# An antibody Fv against a recombinase

The starting design is an antibody Fv modelled against a recombinase, lying along the helix that ends the target sequence and reaching a neighbouring loop. All structures and binding effects here are computed, not measured.

Target: MKGKTRTKEEIEFQNRIAGIGCIVCLNNGVENHEVSIHHIDGRTKAGAHFKVLPLCYPHHQLKDNSKPKRWFTLHDNKAEFEREYGTQYELLEQCEGMI

Starting Fv: VH: EVKLVESGGGLVKPGGSLKLSCAASGFTFSFSFMSWVRQTPEKRLEWVATINNAGSVKYSLDSVKGRFTFFRDNARNTLYLQMSSLRSEDTAMYFCSRPITIRMPPYWGQGTLVTVSS VL: DVLMTQTPLSLPVGLGDQASISCRSSQSLVSKYGIIYLEWYLQKPGQSPKLLIYKVSNRLSGVPDRFSGSGSGTDFTLKISRVEAEDLGVYYCFQRVPNSMTFGGGTKLEIK

In silico complex, binder last:
Amino acid sequence: MKGKTRTKEEIEFQNRIAGIGCIVCLNNGVENHEVSIHHIDGRTKAGAHFKVLPLCYPHHQLKDNSKPKRWFTLHDNKAEFEREYGTQYELLEQCEGMI
Amino acid sequence: EVKLVESGGGLVKPGGSLKLSCAASGFTFSFSFMSWVRQTPEKRLEWVATINNAGSVKYSLDSVKGRFTFFRDNARNTLYLQMSSLRSEDTAMYFCSRPITIRMPPYWGQGTLVTVSS
Amino acid sequence: DVLMTQTPLSLPVGLGDQASISCRSSQSLVSKYGIIYLEWYLQKPGQSPKLLIYKVSNRLSGVPDRFSGSGSGTDFTLKISRVEAEDLGVYYCFQRVPNSMTFGGGTKLEIK
Repeated sequence: MKGKTRTKEEIEFQNRIAGIGCIVCLNNGVENHEVSIHHIDGRTKAGAHFKVLPLCYPHHQLKDNSKPKRWFTLHDNKAEFEREYGTQYELLEQCEGMI
Repeated sequence: EVKLVESGGGLVKPGGSLKLSCAASGFTFSFSFMSWVRQTPEKRLEWVATINNAGSVKYSLDSVKGRFTFFRDNARNTLYLQMSSLRSEDTAMYFCSRPITIRMPPYWGQGTLVTVSS
Repeated sequence: DVLMTQTPLSLPVGLGDQASISCRSSQSLVSKYGIIYLEWYLQKPGQSPKLLIYKVSNRLSGVPDRFSGSGSGTDFTLKISRVEAEDLGVYYCFQRVPNSMTFGGGTKLEIK
């Protein structure tokens, strides 16, 4: 994964965001802290490292064929993800209020 | 079923103190923002305070800053409002509220009455 | 500190009439990501306020489709297409921009 080097402030922000756990799991009543940081607008635009979501692997990157078919990943099922879980910026504003 | 039950209201003289409590059940309290909202005798609604899920981020009405403190105990599923230096204009029904989220509708308790009068 | 101004303060209607309630903010309610957190509540006598509309125009589940919300920026409207007796009470708009949460002054919907 390539992008601009993060500042101290961006690293601290992302660590606080990750501390929330998966925001989609949380909104469904499940605590899950096995997360990665998803960049809403990629890594290279100004402010990109502040436009991030904490997502578990099944909601973020790859389908897990052992999981129920109704899981939507942001990478593969963006339209379904946003209909079911909220838009990425709605989730970001939620996360910003939580830290 | 979601329940929010406020308590601790009563009659107090100006300059006095009260501590309000809100017992929550029927949802995962530690995942939710919580708010205090009051309704004056004139039926105006005033947002008083909001606290995030962890209790680390707090916002309040400017006129209560320095007089009211608010906090939560996630282990006991309880929200608190500590009021001090009470004034007659603080007379209101005080509601505990869970604001709307993407996944959960809002919920308001029935309120606890605070009357500040000589 | 965002001021929310509701008009009218009192709205007498006949059953079956259309009602329209206006809410105006002292500044834009558009968030930095383009979202408007503007809500409409109804409070009936002896009850706590109940949410009807969120994010300007989205009805909460169970709210009849005769309620509709619209608006942008600073001007917002709640419409009731055919008023029923259960719709009577006081309506409040509410906004939540960062660090500010404000109710409008209320509009009493009542039988004329």

Binder residues carry H: (heavy chain) or L: (light chain), and unprefixed residues belong to the target. Numbering runs sequentially along each chain.

The light chain faces an acidic stripe of Glu90, Glu93 and Glu96. In the heavy chain, CDR-H1 covers the loop around Gly29 and, with CDR-H2, meets the tail from Gly97 to Ile99. CDR-H3 reaches Asn27 and the region around Tyr85. Each mutant is compared with the baseline, the best design so far.

## CDR-H3 and CDR-L1 on the terminal helix

H:I102N + L:Y33V scores far below the baseline and has no reliable pose. In the baseline, H:Ile102 rests against Tyr85, Gly86 and Leu91, while L:Tyr33 spans Tyr89, Leu92, Glu93 and Glu96, hydrogen-bonding to the last. Asparagine is polar and valine is short, so either substitution could undo this packing.

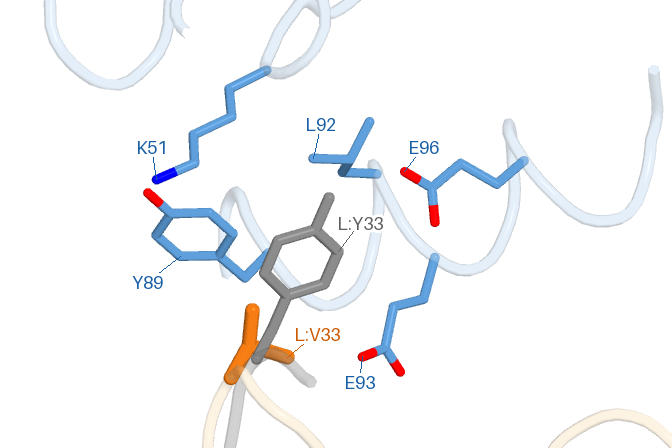
L:Y33V overlaid on the baseline pose, with the old side chain gray, the new one orange, and target Tyr89, Leu92, Glu93 and Glu96 blue. Only one of the repeated predictions is pictured each time, with dashes for its possible hydrogen bonds; the text follows the consensus of the predictions, so the two can differ.

## The Gly29 loop and the target's tail

H:F31W + L:Y37N leaves predicted affinity about the same. H:Phe31 covers Leu26, Gly29, Val30 and Glu31, and tryptophan keeps all but Val30. L:Asn37 loses the tyrosine's hydrogen bond to Glu93, and H:Arg103 loses its salt bridge to Glu84. New hydrogen bonds from H:Asn52 and H:Lys58 to the tail's backbone may compensate.

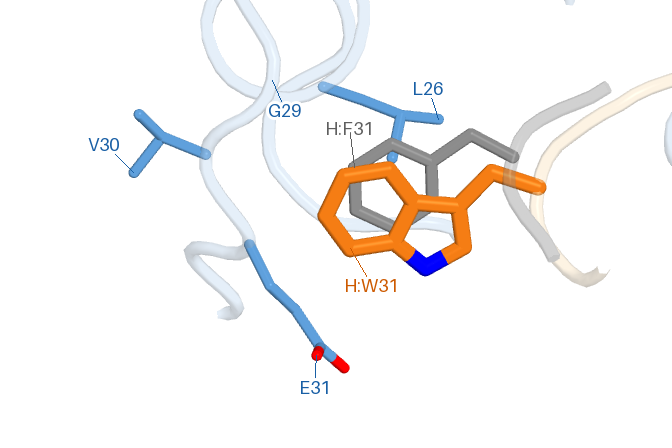
H:F31W beside target Leu26, Gly29, Val30 and Glu31.

H:F31L + H:V57F scores about level with the baseline. Leucine stays on the loop but no longer reaches Leu26. H:Phe57 meets Met98 where valine met Ile99, and H:Phe33 comes away from Gly97. These patches seem to accept some reshuffling of hydrophobic contacts.

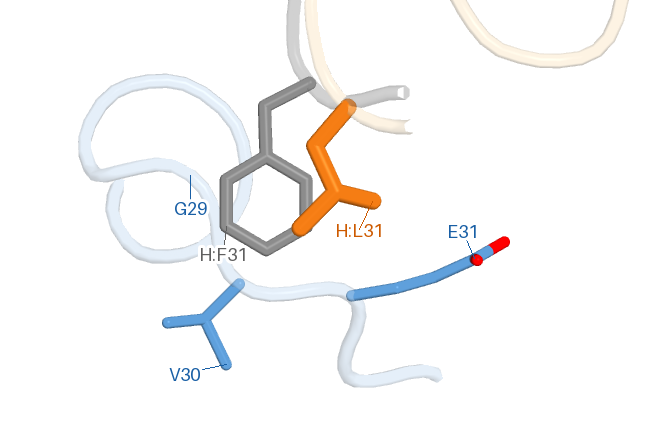
H:F31L near target Gly29, Val30 and Glu31, with the old binder overlaid on the new pose.

With H:F31I + H:N52I, predicted affinity holds steady. H:Ile31 retains only Leu26 and Gly29. H:Ile52 merely grazes the tail, and its side chain cannot reproduce asparagine's hydrogen bond to the Met98 backbone. A new bond from H:Lys58 to the Ile99 backbone may offset the losses.

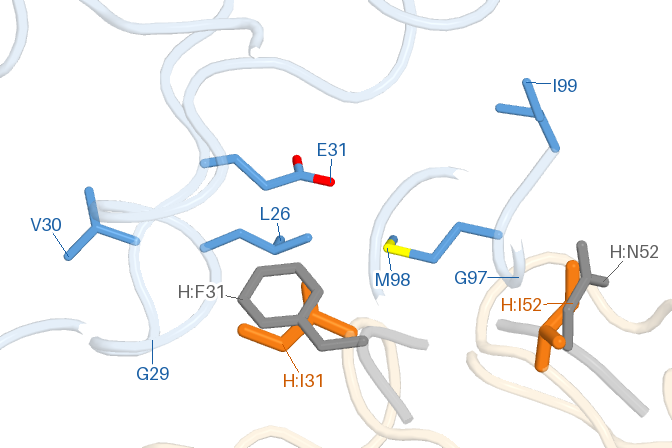
H:F31I + H:N52I with target Leu26, Gly29, Gly97 and Met98.

H:F31Y + H:R103K makes no appreciable difference to the score. Tyrosine keeps the ring's packing and adds hydrogen bonds to Glu31. Lysine preserves the Asn27 contact and Glu84 salt bridge but lacks arginine's hydrogen bonds to Asn28 and the Glu84 backbone. Gain and loss may cancel, or both may be small.

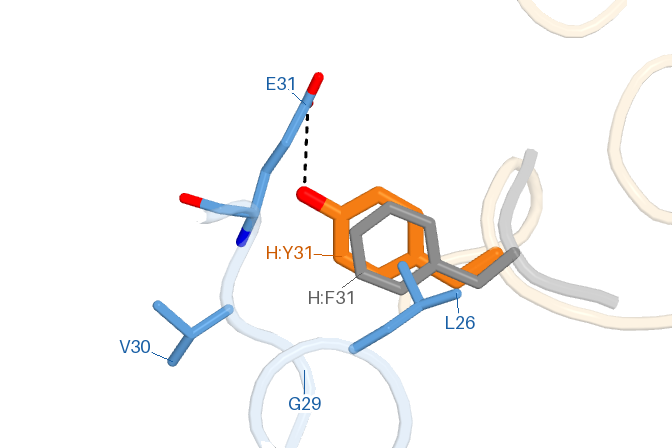
H:F31Y against target Leu26, Gly29, Val30 and Glu31.

For H:N52G + H:S56R, predicted affinity is essentially unchanged. Glycine gives up the bond to the Met98 backbone, and arginine finds no lasting partner where serine brushed Met98. That hydrogen bond appears dispensable in this setting.

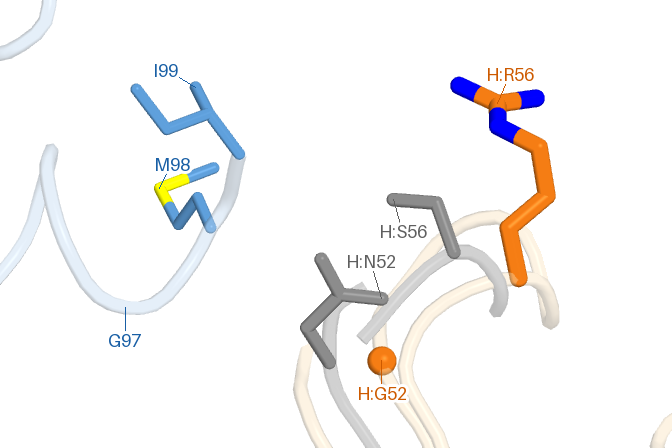
H:N52G + H:S56R near target Gly97, Met98 and Ile99.

## CDR-L1 and the acidic stripe

L:Y33I + L:Y37N sharply decreases predicted affinity, and the binder cannot be placed with confidence. The original tyrosines hydrogen-bond to Glu96 and Glu93, respectively. Because L:Y37N is tolerated alongside H:F31W, suspicion falls on L:Y33I, which removes both a broad ring and its hydroxyl.

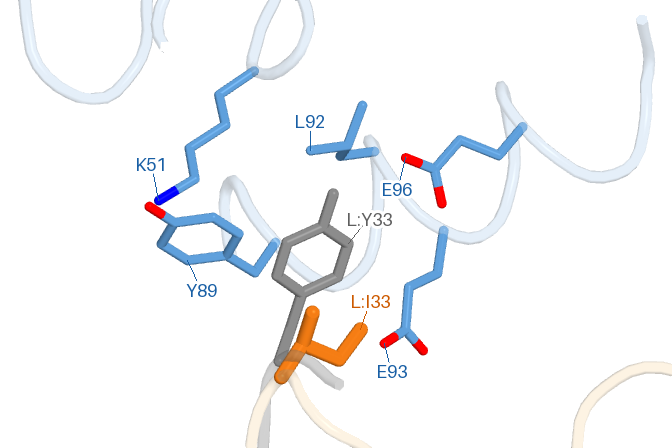
L:Y33I overlaid on the baseline pose, by target Tyr89, Leu92, Glu93 and Glu96.

H:T101I + L:I35H scores above the baseline, and both substitutions are carried forward. Like the isoleucine it replaces, L:His35 lies against Tyr89 and Glu90, but its polar ring also hydrogen-bonds to Glu93. H:Ile101 reaches Asn27, whereas threonine had no stable contact. Meanwhile H:Arg103 leaves Asn27 and Asn28, bonds to the backbone of Glu82 and Arg83 instead of Glu84, and forms a salt bridge with Glu90. Either substitution, or this rearrangement, could account for the gain.

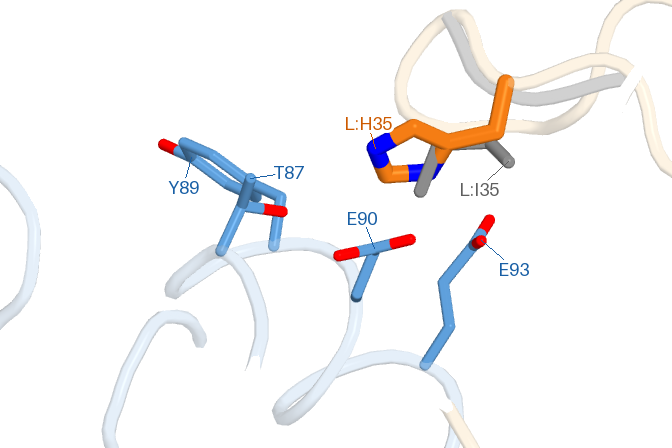
L:I35H among target Thr87, Tyr89, Glu90 and Glu93.

## The heavy chain from Met98 to Tyr85

Predicted affinity decreases steeply with H:F33S + H:N52G, which yields no dependable pose. The substitutions remove the ring covering Gly97 and Met98 and the amide bonded to the Met98 backbone. H:N52G is tolerated in an earlier mutant, so losing H:Phe33 is the likelier cause, although the losses may compound.

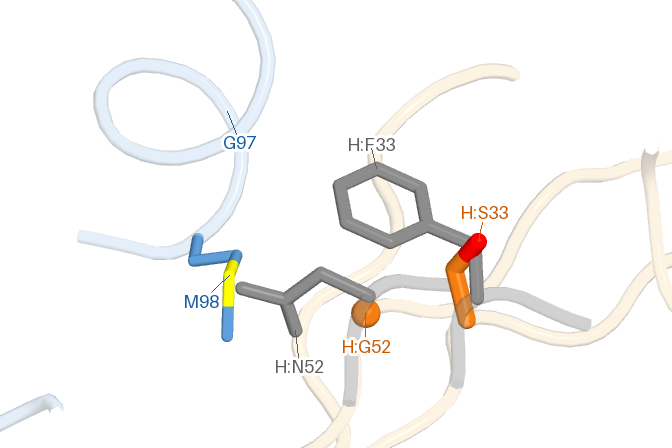
H:F33S + H:N52G overlaid on the baseline pose, by target Gly97 and Met98.

H:I102V + L:S31N increases predicted affinity and becomes the baseline. In the preceding baseline H:Ile102 touches only Glu90, whereas the smaller valine sits against Glu90, Leu91 and Gln94. H:Ile101 also gains Gln94 and H:Arg103 gains Tyr85, suggesting that the loop seats more snugly. L:Asn31 keeps serine's hydrogen bond to Glu93, though L:Tyr33 loses a backbone bond to that residue. The contacts point toward valine, but neither substitution is tested alone.

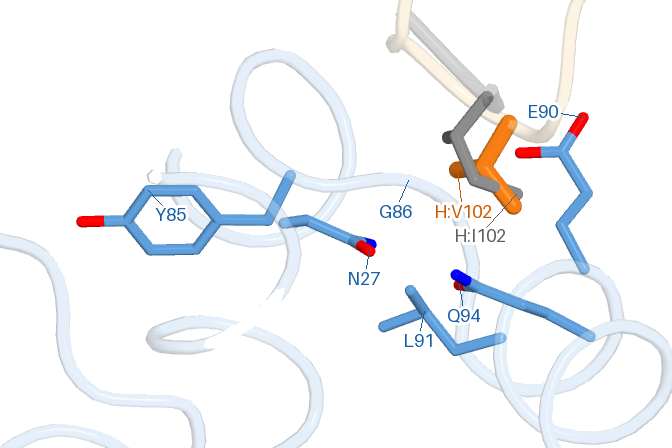
H:I102V with target Glu90, Leu91 and Gln94.

H:I101F + H:R103Y scores far below this baseline. Phenylalanine keeps the Gln94 contact and adds Asn27. Tyrosine, however, retains only Tyr85, giving up arginine's Gly86 contact, backbone hydrogen bonds and Glu90 salt bridge. A neutral ring is probably a poor substitute for a positive group among carbonyls and a carboxylate.

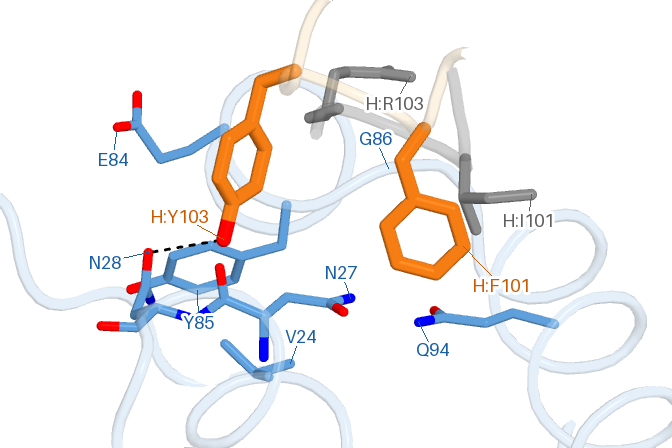
H:I101F + H:R103Y near target Asn27, Tyr85, Gly86 and Gln94.

## Around Glu90, Glu93 and Glu96

H:N53F + L:Y33F brings a large decrease in predicted affinity, with no trustworthy pose to inspect. L:Phe33 keeps the ring but lacks the hydroxyl for bonding to Glu96, while H:Phe53 adds bulk where asparagine meets Met98. The hydroxyl may matter, but this pair alone cannot establish that.

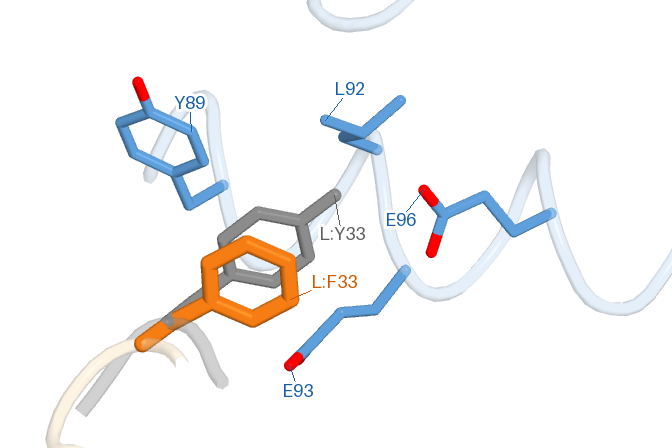
L:Y33F overlaid on the baseline pose, by target Tyr89, Leu92, Glu93 and Glu96.

H:R103Q + L:Y37F scores far below the baseline, and its placement is uncertain. Glutamine is shorter than arginine and cannot form the Glu90 salt bridge. Phenylalanine cannot donate tyrosine's hydrogen bond to Glu93. Each substitution deprives the acidic stripe of a partner, which plausibly explains the result.

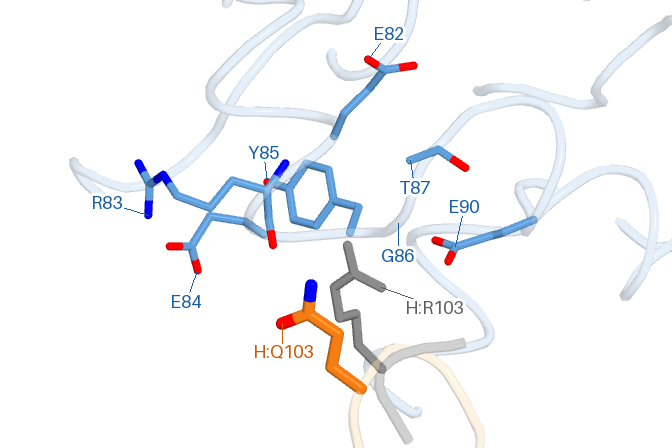
H:R103Q overlaid on the baseline pose, by target Glu82, Arg83, Tyr85 and Glu90.

With H:V102S + L:Y33A, predicted affinity decreases greatly and no convincing pose emerges. Serine offers less nonpolar surface than valine to Glu90, Leu91 and Gln94, and alanine removes the ring lying along the helix. Lost packing at either site could be responsible.

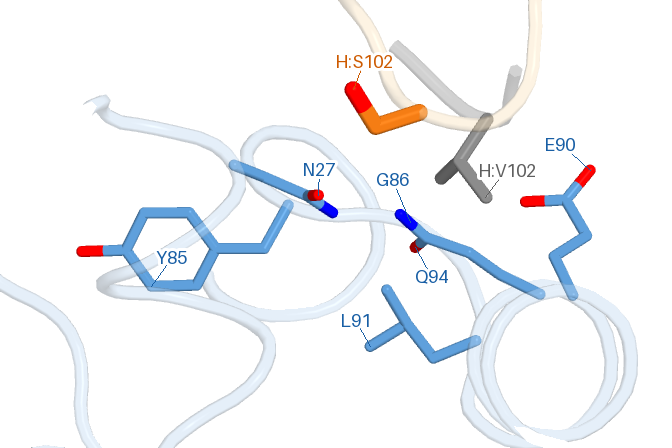
H:V102S overlaid on the baseline pose, by target Glu90, Leu91 and Gln94.

## CDR-H1 and CDR-H2 at the tail

H:F33Y + H:S56N scores below the baseline. Tyrosine stays on Gly97 and hydrogen-bonds to its backbone, but loses phenylalanine's contact with Met98. H:Asn56 only skims Arg16 and Ile99, and H:Phe31 loses Glu31. The added hydrogen bond apparently does not repay the lost packing.

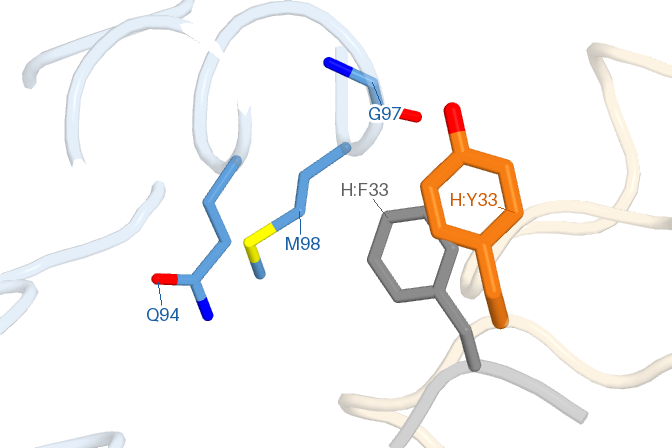
H:F33Y beside target Gln94, Gly97 and Met98.

Predicted affinity decreases with H:N52Q + H:N53F. Glutamine keeps the bonds to the Gly97 and Met98 backbone, and phenylalanine still meets Met98. Apart from H:Phe31 losing Gly29, the contacts offer little explanation. A pose does survive with H:N53F here, which hints that L:Y33F drives the larger loss in their earlier pairing.

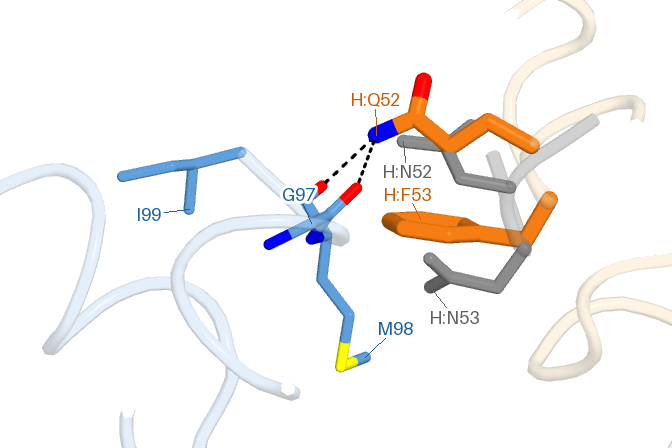
H:N52Q + H:N53F with target Gly97, Met98 and Ile99.

## The CDR-L1 rings and the CDR3 loops

H:M104H + L:Y33M scores far below the baseline, leaving the pose unresolved. H:Met104 normally rests against Asn27, and histidine may fit less readily there. L:Met33 is hydrophobic but has neither tyrosine's flat ring nor its hydroxyl. The result matches the other replacements of L:Tyr33, though each comes with a second substitution.

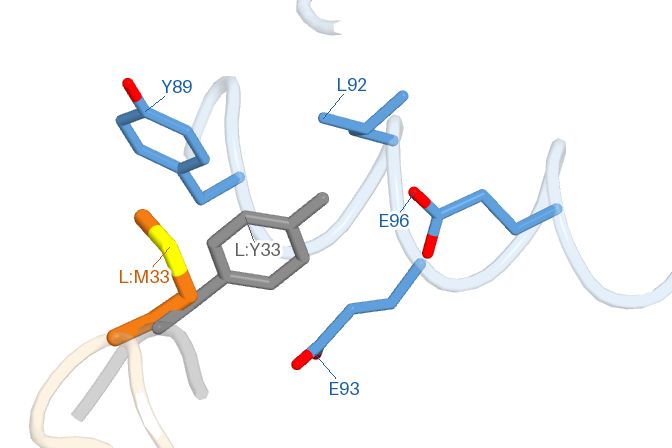
L:Y33M overlaid on the baseline pose, by target Tyr89, Leu92, Glu93 and Glu96.

With L:Y37H + L:V97T, predicted affinity increases, and both substitutions are kept. Histidine preserves tyrosine's packing and hydrogen bond with Glu93, while neither L:Val97 nor L:Thr97 steadily contacts the target. Elsewhere H:Lys58 settles against Gly97 and bonds to the Ile99 backbone, as L:Tyr33 loses packing with Tyr89 and L:His35 with Glu93. A small shift of the Fv may help, but the local contacts do not explain the gain.

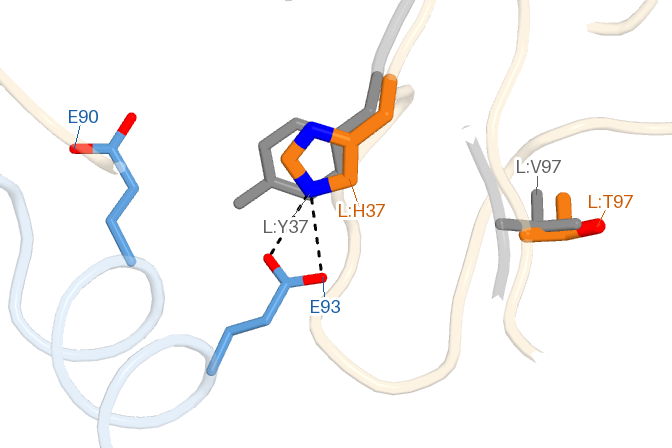
L:Y37H + L:V97T with target Glu90 and Glu93.

## The whole interface

The best design combines H:T101I + H:I102V + L:S31N + L:I35H + L:Y37H + L:V97T. It scores far above the starting design, and its interface is predicted with confidence.

Final Fv: VH: EVKLVESGGGLVKPGGSLKLSCAASGFTFSFSFMSWVRQTPEKRLEWVATINNAGSVKYSLDSVKGRFTFFRDNARNTLYLQMSSLRSEDTAMYFCSRPIIVRMPPYWGQGTLVTVSS VL: DVLMTQTPLSLPVGLGDQASISCRSSQSLVNKYGHIHLEWYLQKPGQSPKLLIYKVSNRLSGVPDRFSGSGSGTDFTLKISRVEAEDLGVYYCFQRTPNSMTFGGGTKLEIK

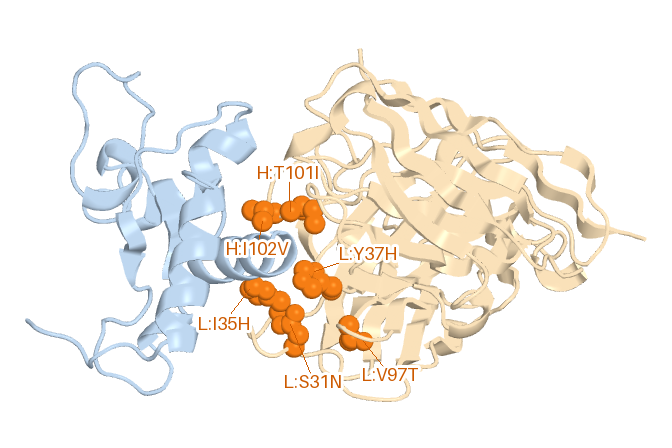
The final complex, with the target pale blue, the binder pale orange and side chains that differ from the start as orange spheres.

The predictions favor a binder that lines the acidic stripe with hydrogen-bond donors and positive charges. L:Asn31, L:His35 and L:His37 converge on Glu93, L:Lys32 and L:Tyr33 engage Glu96, and L:Lys55 and H:Arg103 pair with Glu90. Arginine also reaches the backbone of Glu82 and Arg83.

Alongside this polar network, they favor compact branched side chains, H:Ile101 and H:Val102, around Leu91 and Gln94, and a nonpolar ring, H:Phe33, over Gly97 and Met98. H:Asn52 and H:Lys58 bond to the tail's backbone. The H:Phe31 site is more permissive, accepting several aromatic or aliphatic side chains without evident gain.

Because every mutant pairs substitutions, individual preferences remain inferences. With that caution, the predictions argue against replacing L:Tyr33, neutralizing H:Arg103, making H:Val102 polar, exchanging H:Phe33 for serine or tyrosine, or enlarging H:Asn52 and H:Asn53 together.